# Designing a nanobody against a DUF5666 domain

The target is a DUF5666 domain-containing protein from an Acidobacteriota bacterium.

Target sequence: MTRTLTAALVAVLTAGAAYAHHSYGAYYENQTITIEGTLETIRFANPHVIMTLRTDAQQLYTLEWQNLVQLRHGNVGPTTLKAGDRIVVIGSPPRDPSSHMITLLREISRPSDGWRWRRTTRQ

Starting nanobody, numbered sequentially along the chain: QVQLVESGGGLVQAGGSLRLSCAVSGRTVSNFAMGWFRQAPGKEREFVAGILRTSGTPYVADSAKGRFTISRDNAKNSVYLQMDSLKPEDTALYYCAALKDNIIINSRLADYVAYWGQGTQVTVSS

Here is the predicted structure of the unmutated complex.
């Protein structure tokens, strides 16, 4: 009985810590990876637009984009990307690669029609 | 067993050119996103250039843009790095890498590399 309660408490605390991964400290902020895959889901909402991307190796990555205000200034709306789009994404990798989370996106491109988005600080 | 063998390194004057080759054996080169990395003495290994598996889209580090070109030859099961306008700062041991998934990394994160070559030395004299 006591071991079961202890296990449940530990699982809850561990799950809570996992959900705090929105901190950029969980990422190599000054490094990038480039990944190509098929967009599966997109949740176009604050505080960040969240996408899932499936690679050819069938690995699912979670991509954390900008908030809605930032994206609207970049001419990105809720229909700009859709499930089934093949895209190439540049962003910062996680310190724990098993999390499959990518943030601080710098560029997204869709080769099929040449559509491209870049972070506003490019020169 | 997958093996990557680099060649084409050597001594060259500043402003000169070299072409590095990476021969892949054991698997087809098109099964991987491929990359070139380099390590200068006393420095961490850094990304130089990569080529995506499926699209073949190349990416080149900012320090090498306009000077280096990555290419792939599926018939020869090889990847190449054409290095032009070489500078003394390009002096390093150059490694070929086969990357996990369809990912090009801008770092030497070992968790994204499936196989490394042994490296070929490039020395650029002023």
């Amino acid at each position: 009985m006591t071991r079961t309660l202890t296990a449940a408490l530990v699982a809850v605390l561990t799950a809570g810590a996992a959900y705090a991964h929105h901190s950029y400290g969980a990422y190599y902020e000054n490094q990038t990876i480039t990944i190509e895959g098929t967009l599966e889901t997109i949740r176009f909402a604050n505080p960040h637009v969240i996408m899932t991307l499936r690679t050819d190796a069938q690995q699912l990555y979670t991509l954390e984009w900008q908030n809605l205000v930032q994206l609207r200034h970049g001419n990105v709306g809720p229909t700009t990307l859709k499930a089934g789009d093949r895209i190439v994404v540049i962003g910062s990798p996680p310190r724990d690669p098993s999390s499959h989370m990518i943030t601080l996106l710098r560029e997204i491109s869709r080769p099929s029609d040449g559509w491209r988005w870049r972070r506003t600080t490019r020169q | 067993q997958v093996q990557l063998v680099e060649s084409g390194g050597g001594l060259v004057q500043a402003g000169g050119s070299l072409r590095l080759s990476c021969a892949v054996s054991g698997r087809t080169v098109s099964n991987f996103a491929m990359g070139w990395f380099r390590q200068a003495p006393g420095k961490e290994r850094e990304f130089v250039a990569g080529i995506l598996r499926t699209s073949g889209t190349p990416y080149v580090a900012d320090s090498a843009k306009g000077r280096f070109t990555i290419s792939r030859d599926n018939a020869k099961n090889s990847v190449y790095l054409q290095m032009d306008s070489l500078k003394p700062e390009d002096t390093a041991l150059y490694y070929c890498a086969a990357l996990k998934d369809n990912i090009i990394i801008n770092s030497r994160l070992a968790d994204y590399v499936a196989y490394w070559g042994q490296g070929t030395q490039v020395t650029v004299s002023s």

All structures and binding effects here are predictions, not measurements, and may be mistaken.

## 1. D101N

We begin in the nanobody's CDR3 loop, where Asp101 rests against the target's Thr55 and hydrogen-bonds to it. The swap D101N keeps the shape and removes the charge.

It ranks lower, so the starting sequence remains our working design. The calculation cannot place this variant reliably on the target. Perhaps the carboxylate matters, but we have no contacts to check.

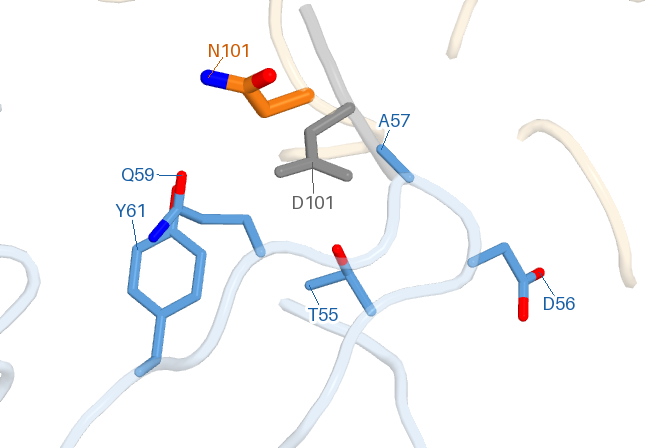
D101N near Thr55, Asp56, Ala57, Gln59 and Tyr61, with the old side chain gray, the new one orange and target residues blue. Throughout, dashed lines are the polar contacts of just the one model drawn; the description keeps to bonds found in a majority of the models.

## 2. I104S and I105L

Next come two CDR3 neighbors. Ile104 forms a backbone-to-backbone hydrogen bond with the target's Thr34, and Ile105 leans on the target's Ile33.

The pair is disfavored by the calculation, and no trustworthy complex emerges. Both swaps remove a beta-branched side chain, a kind that suits extended backbones, so pairing with the target's strand may suffer. We cannot tell which swap is responsible.

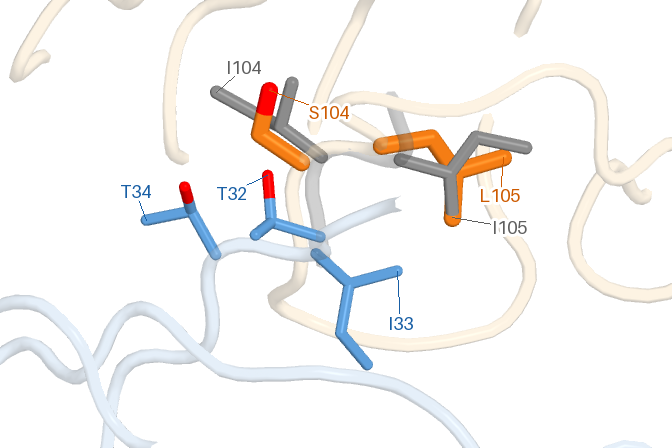
I104S and I105L beside the target's Thr32, Ile33 and Thr34.

## 3. I104Y

Now Ile104 changes alone, to a large aromatic residue. Its link to the target's Thr34, remember, runs through the backbone.

This ranks lower too, again with an uncertain binding position. Tyrosine could in principle make the same backbone bond, so the side chain probably matters indirectly, perhaps by shaping the loop.

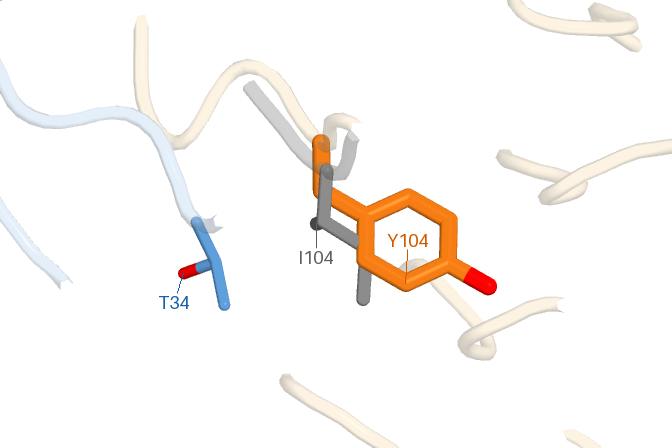
I104Y with the target's Thr34.

## 4. T54S and N106M

In CDR2, Thr54 hydrogen-bonds to the target's Asp56. In CDR3, Asn106 pairs backbones with the target's Thr32, and its side chain also touches and hydrogen-bonds to that residue.

With both swaps the ranking is essentially unchanged, and we carry neither forward. Ser54 bonds to the target's Asp56 and Arg86, while the binder's Arg53 settles against Asp56. Met106 keeps only the backbone bond. Asparagine's side-chain contacts may be dispensable, or the two swaps may offset each other.

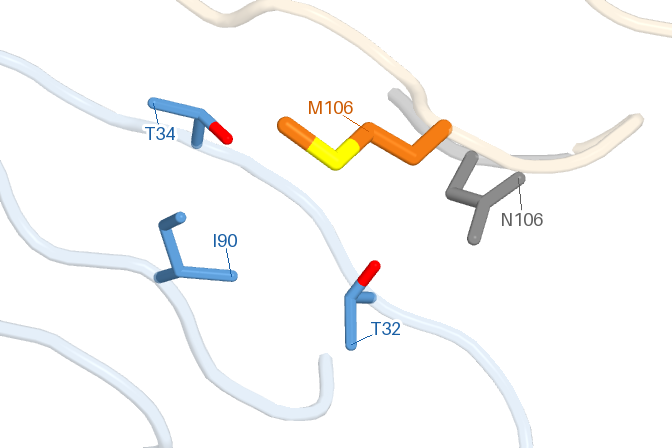
N106M with the target's Thr32, Thr34 and Ile90.

## 5. I105V and S107G

This step trims two CDR3 side chains: Ile105, which lies against the target's Ile33, and Ser107, which touches and hydrogen-bonds to the target's Gln31.

The calculation favors the pair, giving us a new working design. Val105 only grazes Thr32 and Ile33, and Gly107 hardly meets Gln31, though the binder's Arg53 now leans on the target's Asp56. These contacts do little to explain the gain, and neither swap can claim it alone.

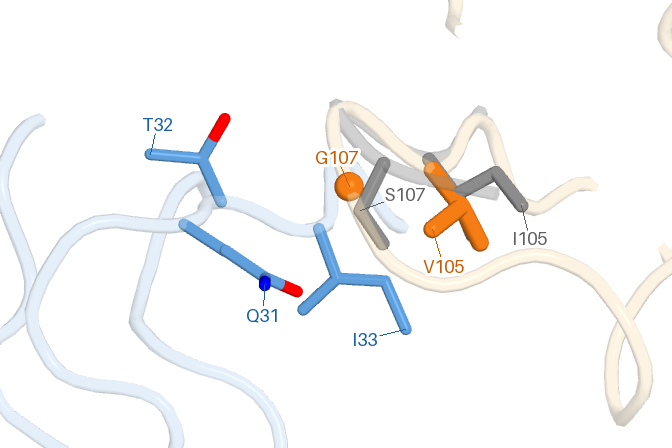
I105V and S107G alongside the target's Gln31, Thr32 and Ile33.

## 6. N102G

Asn102 in CDR3 hydrogen-bonds to the target's Glu36, both backbone to backbone and through its side chain. N102G takes that side chain away.

The variant ranks higher and becomes the working design. Gly102 merely brushes the target's Thr34, but its surroundings rearrange. The binder's Thr54 now bonds to Glu36 through its backbone. Asp101 leaves the target's Thr55 to touch Gln59 and hydrogen-bond to Tyr61, and Arg53 loses its salt bridge with Asp56. Glycine's small size and flexibility plausibly let both loops settle differently.

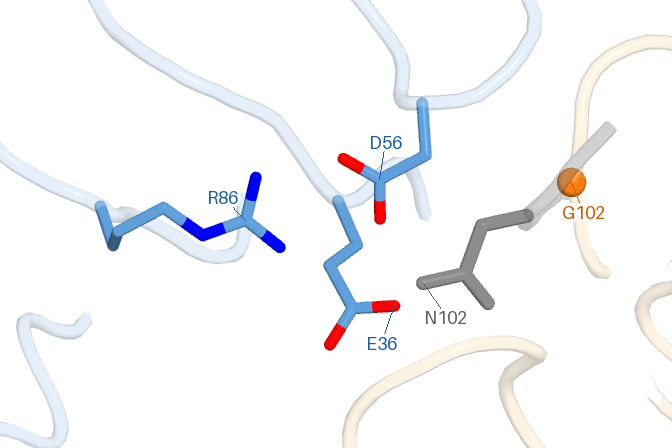
N102G with the target's Glu36, Asp56 and Arg86.

## 7. T54D

Back in CDR2, Thr54 now bonds to the target's Glu36 through its backbone and to Asp56 through its side chain. We replace it with aspartate.

The calculation strongly disfavors this. Asp54 keeps the backbone bond and forms a salt bridge with the target's Arg86, but it loses the bond to Asp56 and sits close to both acidic residues. Repulsion probably outweighs the new attraction.

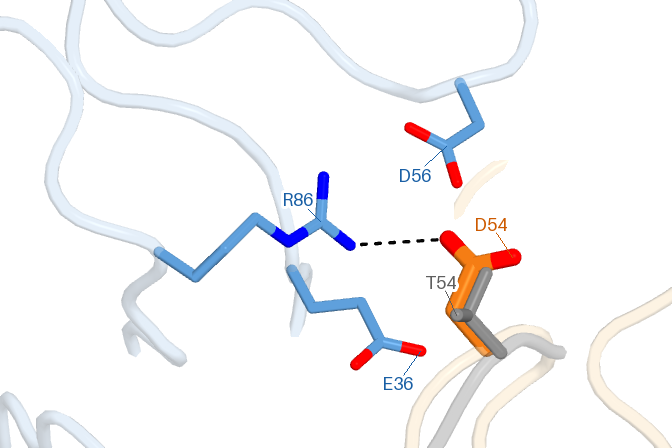
T54D among the target's Glu36, Asp56 and Arg86.

## 8. T54Y and I103N

Here Thr54, the partner of the target's Glu36 and Asp56, becomes tyrosine. In CDR3, Ile103, nestled against the target's Ile33, Ile35 and Tyr61, becomes asparagine.

Together they rank far lower. Tyr54 lies against Asp56 without either of threonine's hydrogen bonds, and Asn103 makes only faint contact with the target's Thr34 and Ile35. Losing the polar bonds or the hydrophobic packing could each be costly, and this step cannot separate them.

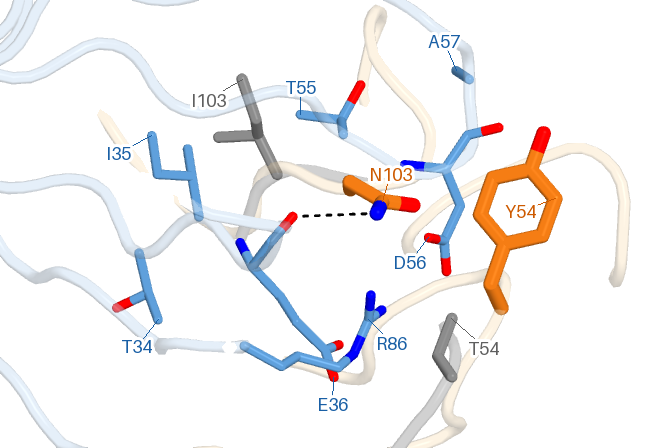
I103N and T54Y with the target's Thr34, Ile35, Glu36, Thr55, Asp56, Ala57 and Arg86.

## 9. I103P

What about proline in place of Ile103, at that same patch of the target's Ile33, Ile35 and Tyr61?

It is heavily disfavored, and the complex can no longer be modelled with confidence. Proline restricts the backbone right beside Ile104, which may disrupt both the strand pairing and the fit against the patch.

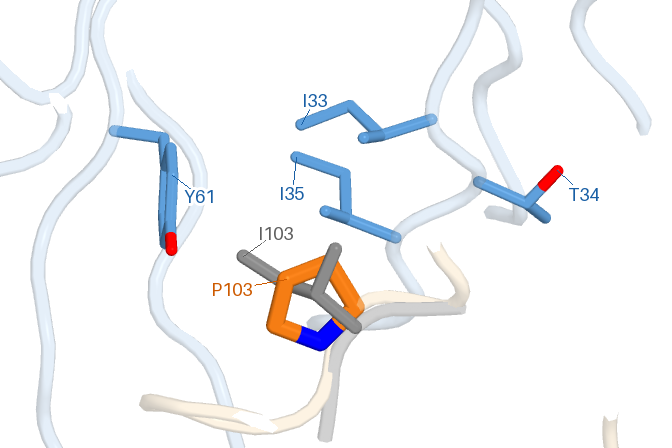
I103P near the target's Ile33, Thr34, Ile35 and Tyr61.

## 10. T54E and V105I

Thr54, bonded to the target's Glu36 and Asp56, becomes glutamate. Val105, which in the working design rests on the target's Ile33, returns to isoleucine.

The combination ranks lower. Like aspartate, Glu54 forms a salt bridge with the target's Arg86 while sitting near Glu36 and Asp56. Ile105 only skims the target's Thr32. Charge repulsion is a reasonable suspect, though the two swaps are entangled.

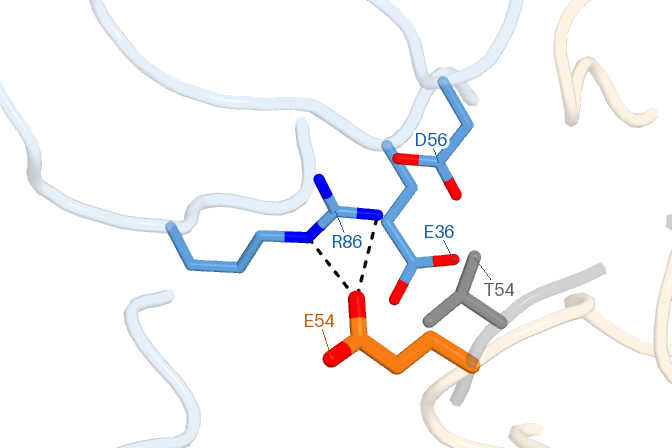
T54E with the target's Glu36, Asp56 and Arg86.

## 11. T54L

Leucine puts an uncharged, nonpolar side chain in place of Thr54, whose hydroxyl bonds to the target's Asp56.

This swap is disfavored by the calculation. Leu54 keeps the backbone bond to the target's Glu36 but can only lean on Asp56, and a regained salt bridge from the binder's Arg53 does not make up the difference. Only serine has held its own here, in a paired swap, which suggests a need for a small hydroxyl-bearing residue.

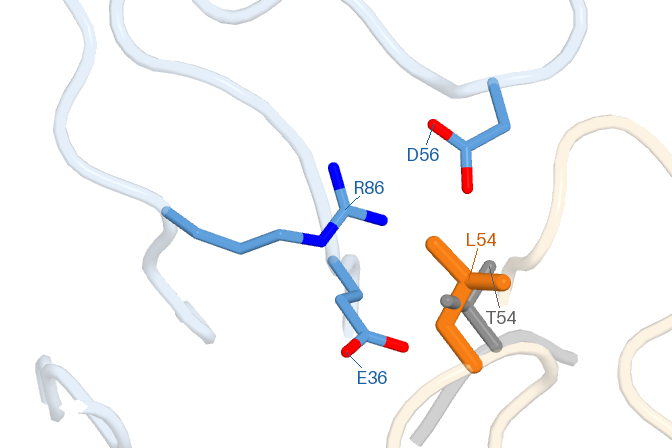
T54L beside the target's Glu36, Asp56 and Arg86.

## 12. R53K

Next door in CDR2, Arg53 lies against the target's Asp56. Lysine keeps the positive charge.

The design ranks lower. Lys53 scarcely reaches the target's Glu36 or Asp56. Charge alone seems insufficient, and arginine's broad, flat tip may fit this surface better.

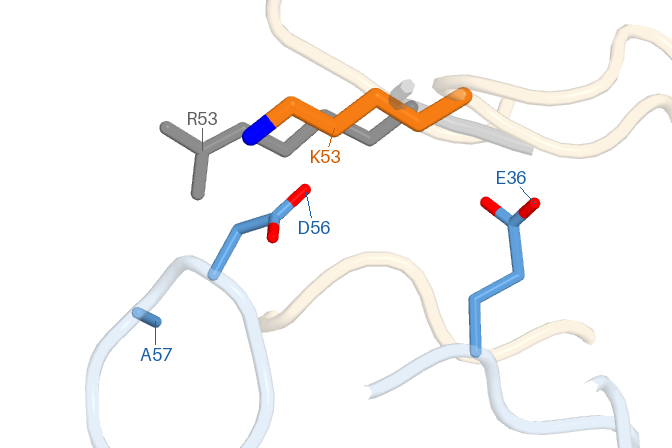
R53K near the target's Glu36, Asp56 and Ala57.

## 13. I104T and N106S

These CDR3 swaps replace the residues that pair backbones with the target's strand, Ile104 at Thr34 and Asn106 at Thr32.

The calculation disfavors them. Both backbone bonds disappear: Thr104 now touches the target's Ile33, and Ser106 its Gln31. The binder's Ile103 also loses contact with Ile33 and Tyr61. The loop seems to have slipped along the strand. Threonine is beta-branched, so branching at 104 does not by itself guarantee the pairing.

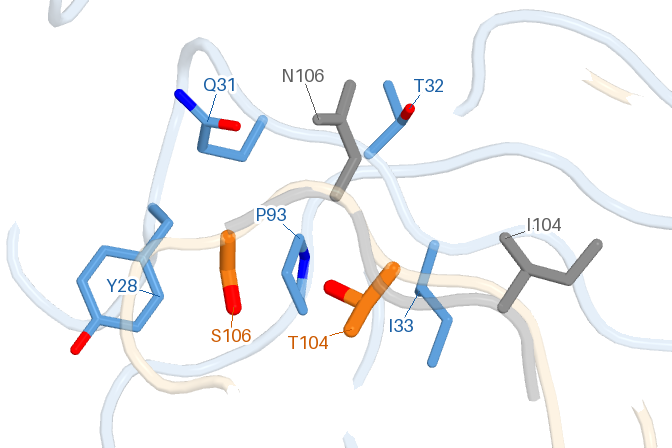
N106S and I104T, with the old binder laid onto the new pose, near the target's Tyr28, Gln31, Thr32, Ile33 and Pro93.

## 14. I103V

We return to Ile103, seated against the target's Ile33, Ile35 and Tyr61, and shorten it by one carbon.

Valine ranks higher, and we adopt it. It keeps the same partners, while the binder's Tyr112 now reaches Ile33 as well. Unlike asparagine or proline, it preserves both hydrophobic packing and a strand-friendly backbone, and its smaller size may allow a closer fit.

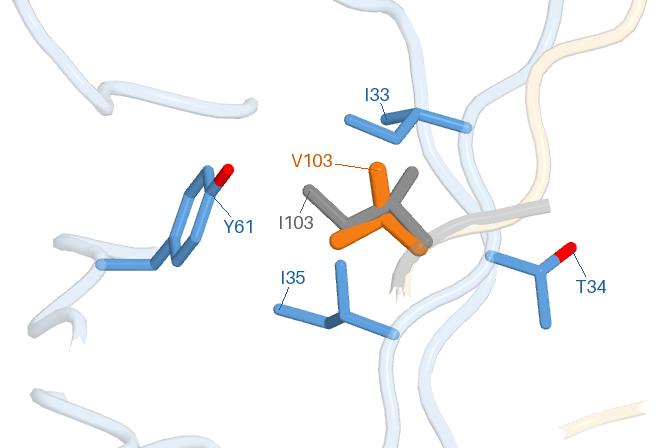
I103V with the target's Ile33, Thr34, Ile35 and Tyr61.

## 15. L52I

Leu52 in CDR2 sits against the target's Thr34, Glu36 and Val88. Isoleucine has the same atoms, branched differently.

It ranks far lower. Ile52 has only glancing contact with those residues, the binder's Ser55 loses its hydrogen bonds to Glu36, and Val103 parts from the target's Tyr61. Branching nearer the backbone probably spoils the fit and shifts the neighbors.

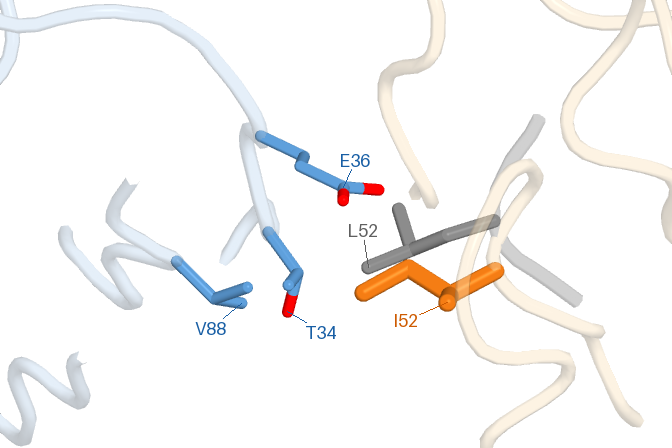
L52I beside the target's Thr34, Glu36 and Val88.

## 16. G102F

Gly102 in CDR3 makes only slight contact with the target's Thr34 and Ala57. Phenylalanine adds a large ring there.

The swap is strongly disfavored, and the calculation finds no dependable placement. Since glycine also outranks asparagine, this position probably needs either very little bulk or glycine's backbone freedom.

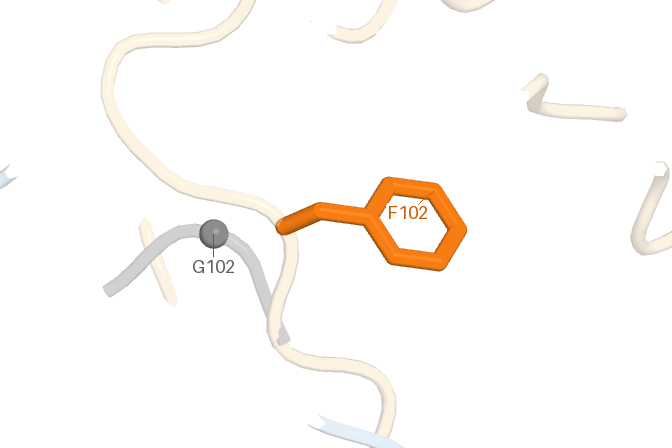
G102F, with no target residue close enough to be drawn.

## 17. V105I

Val105 rests on the target's Ile33. This time it goes back to isoleucine with no accompanying swap.

The calculation favors it, and it joins the working design. Ile105 keeps Ile33 and also reaches the target's Pro93, plausibly covering more hydrophobic surface. That hints that S107G drove step 5 and T54E hurt step 10, although the surrounding sequence has since changed.

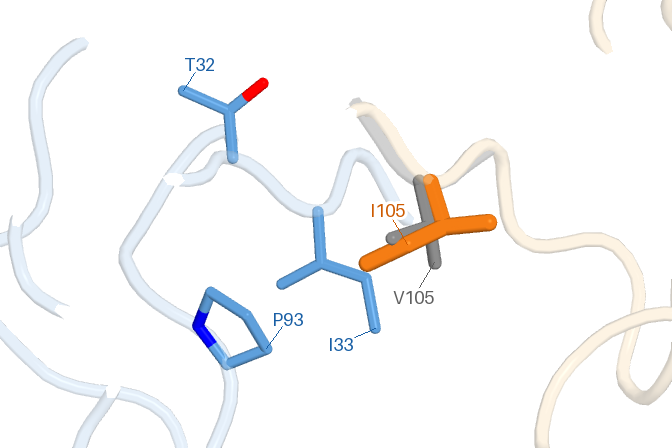
V105I with the target's Thr32, Ile33 and Pro93.

## 18. R108N and D111G

Farther along CDR3, Arg108 lies against the target's Tyr28 and bonds through its backbone to Gln31. Asp111 touches the target's Pro97.

The pair ranks higher, and we keep both swaps. Asn108 retains arginine's contacts and adds a hydrogen bond to Tyr28, while Gly111 largely lets go of Pro97. Elsewhere, Arg53 bonds to the backbone of the target's Asp56, and Asp101's backbone bonds to the target's Thr55. The added bonds may explain the gain, but neither swap is tested alone.

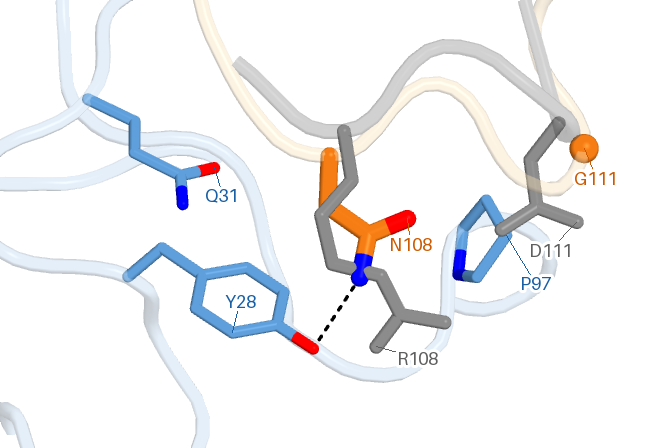
R108N and D111G near the target's Tyr28, Gln31 and Pro97.

## What this target wants

The best design carries N102G, I103V, S107G, R108N and D111G. It ranks far higher than the start, with a confidently predicted interface.

Final sequence: QVQLVESGGGLVQAGGSLRLSCAVSGRTVSNFAMGWFRQAPGKEREFVAGILRTSGTPYVADSAKGRFTISRDNAKNSVYLQMDSLKPEDTALYYCAALKDGVIINGNLAGYVAYWGQGTQVTVSS

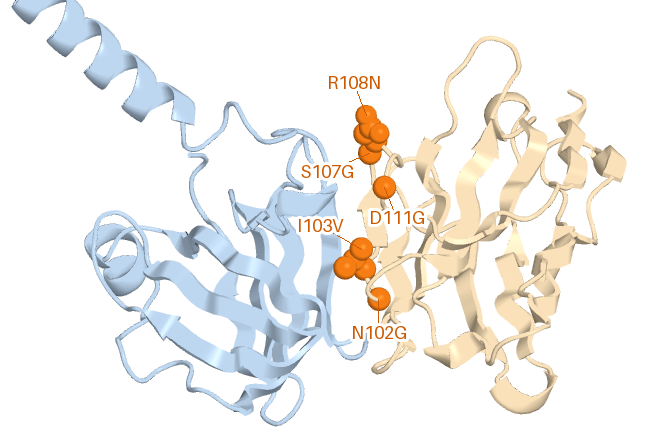
The final complex, with the target pale blue, the binder pale orange and side chains that differ from the start as orange spheres.

The predictions favor a CDR3 that runs along the target's strand, with Ile104 and Asn106 pairing backbones with Thr34 and Thr32. Branched hydrophobic side chains flank Ile104: Val103 against the target's Ile33, Ile35 and Tyr61, and Ile105 against Ile33 and Pro93. They also favor Asp101, bonded to the target's Tyr61, and glycine at 102. Gly107, Asn108 and Gly111 are supported only as members of pairs.

In CDR2, the predictions favor leucine at 52, arginine at 53 and a small hydroxyl side chain at 54, which with Ser55 engage the surface around the target's Glu36 and Asp56.

They argue against acidic or bulky residues at 54, bulk at 102, proline at 103 and swaps that disturb the strand pairing. Even close substitutes, such as isoleucine at 52, lysine at 53 or asparagine at 101, are predicted to weaken binding.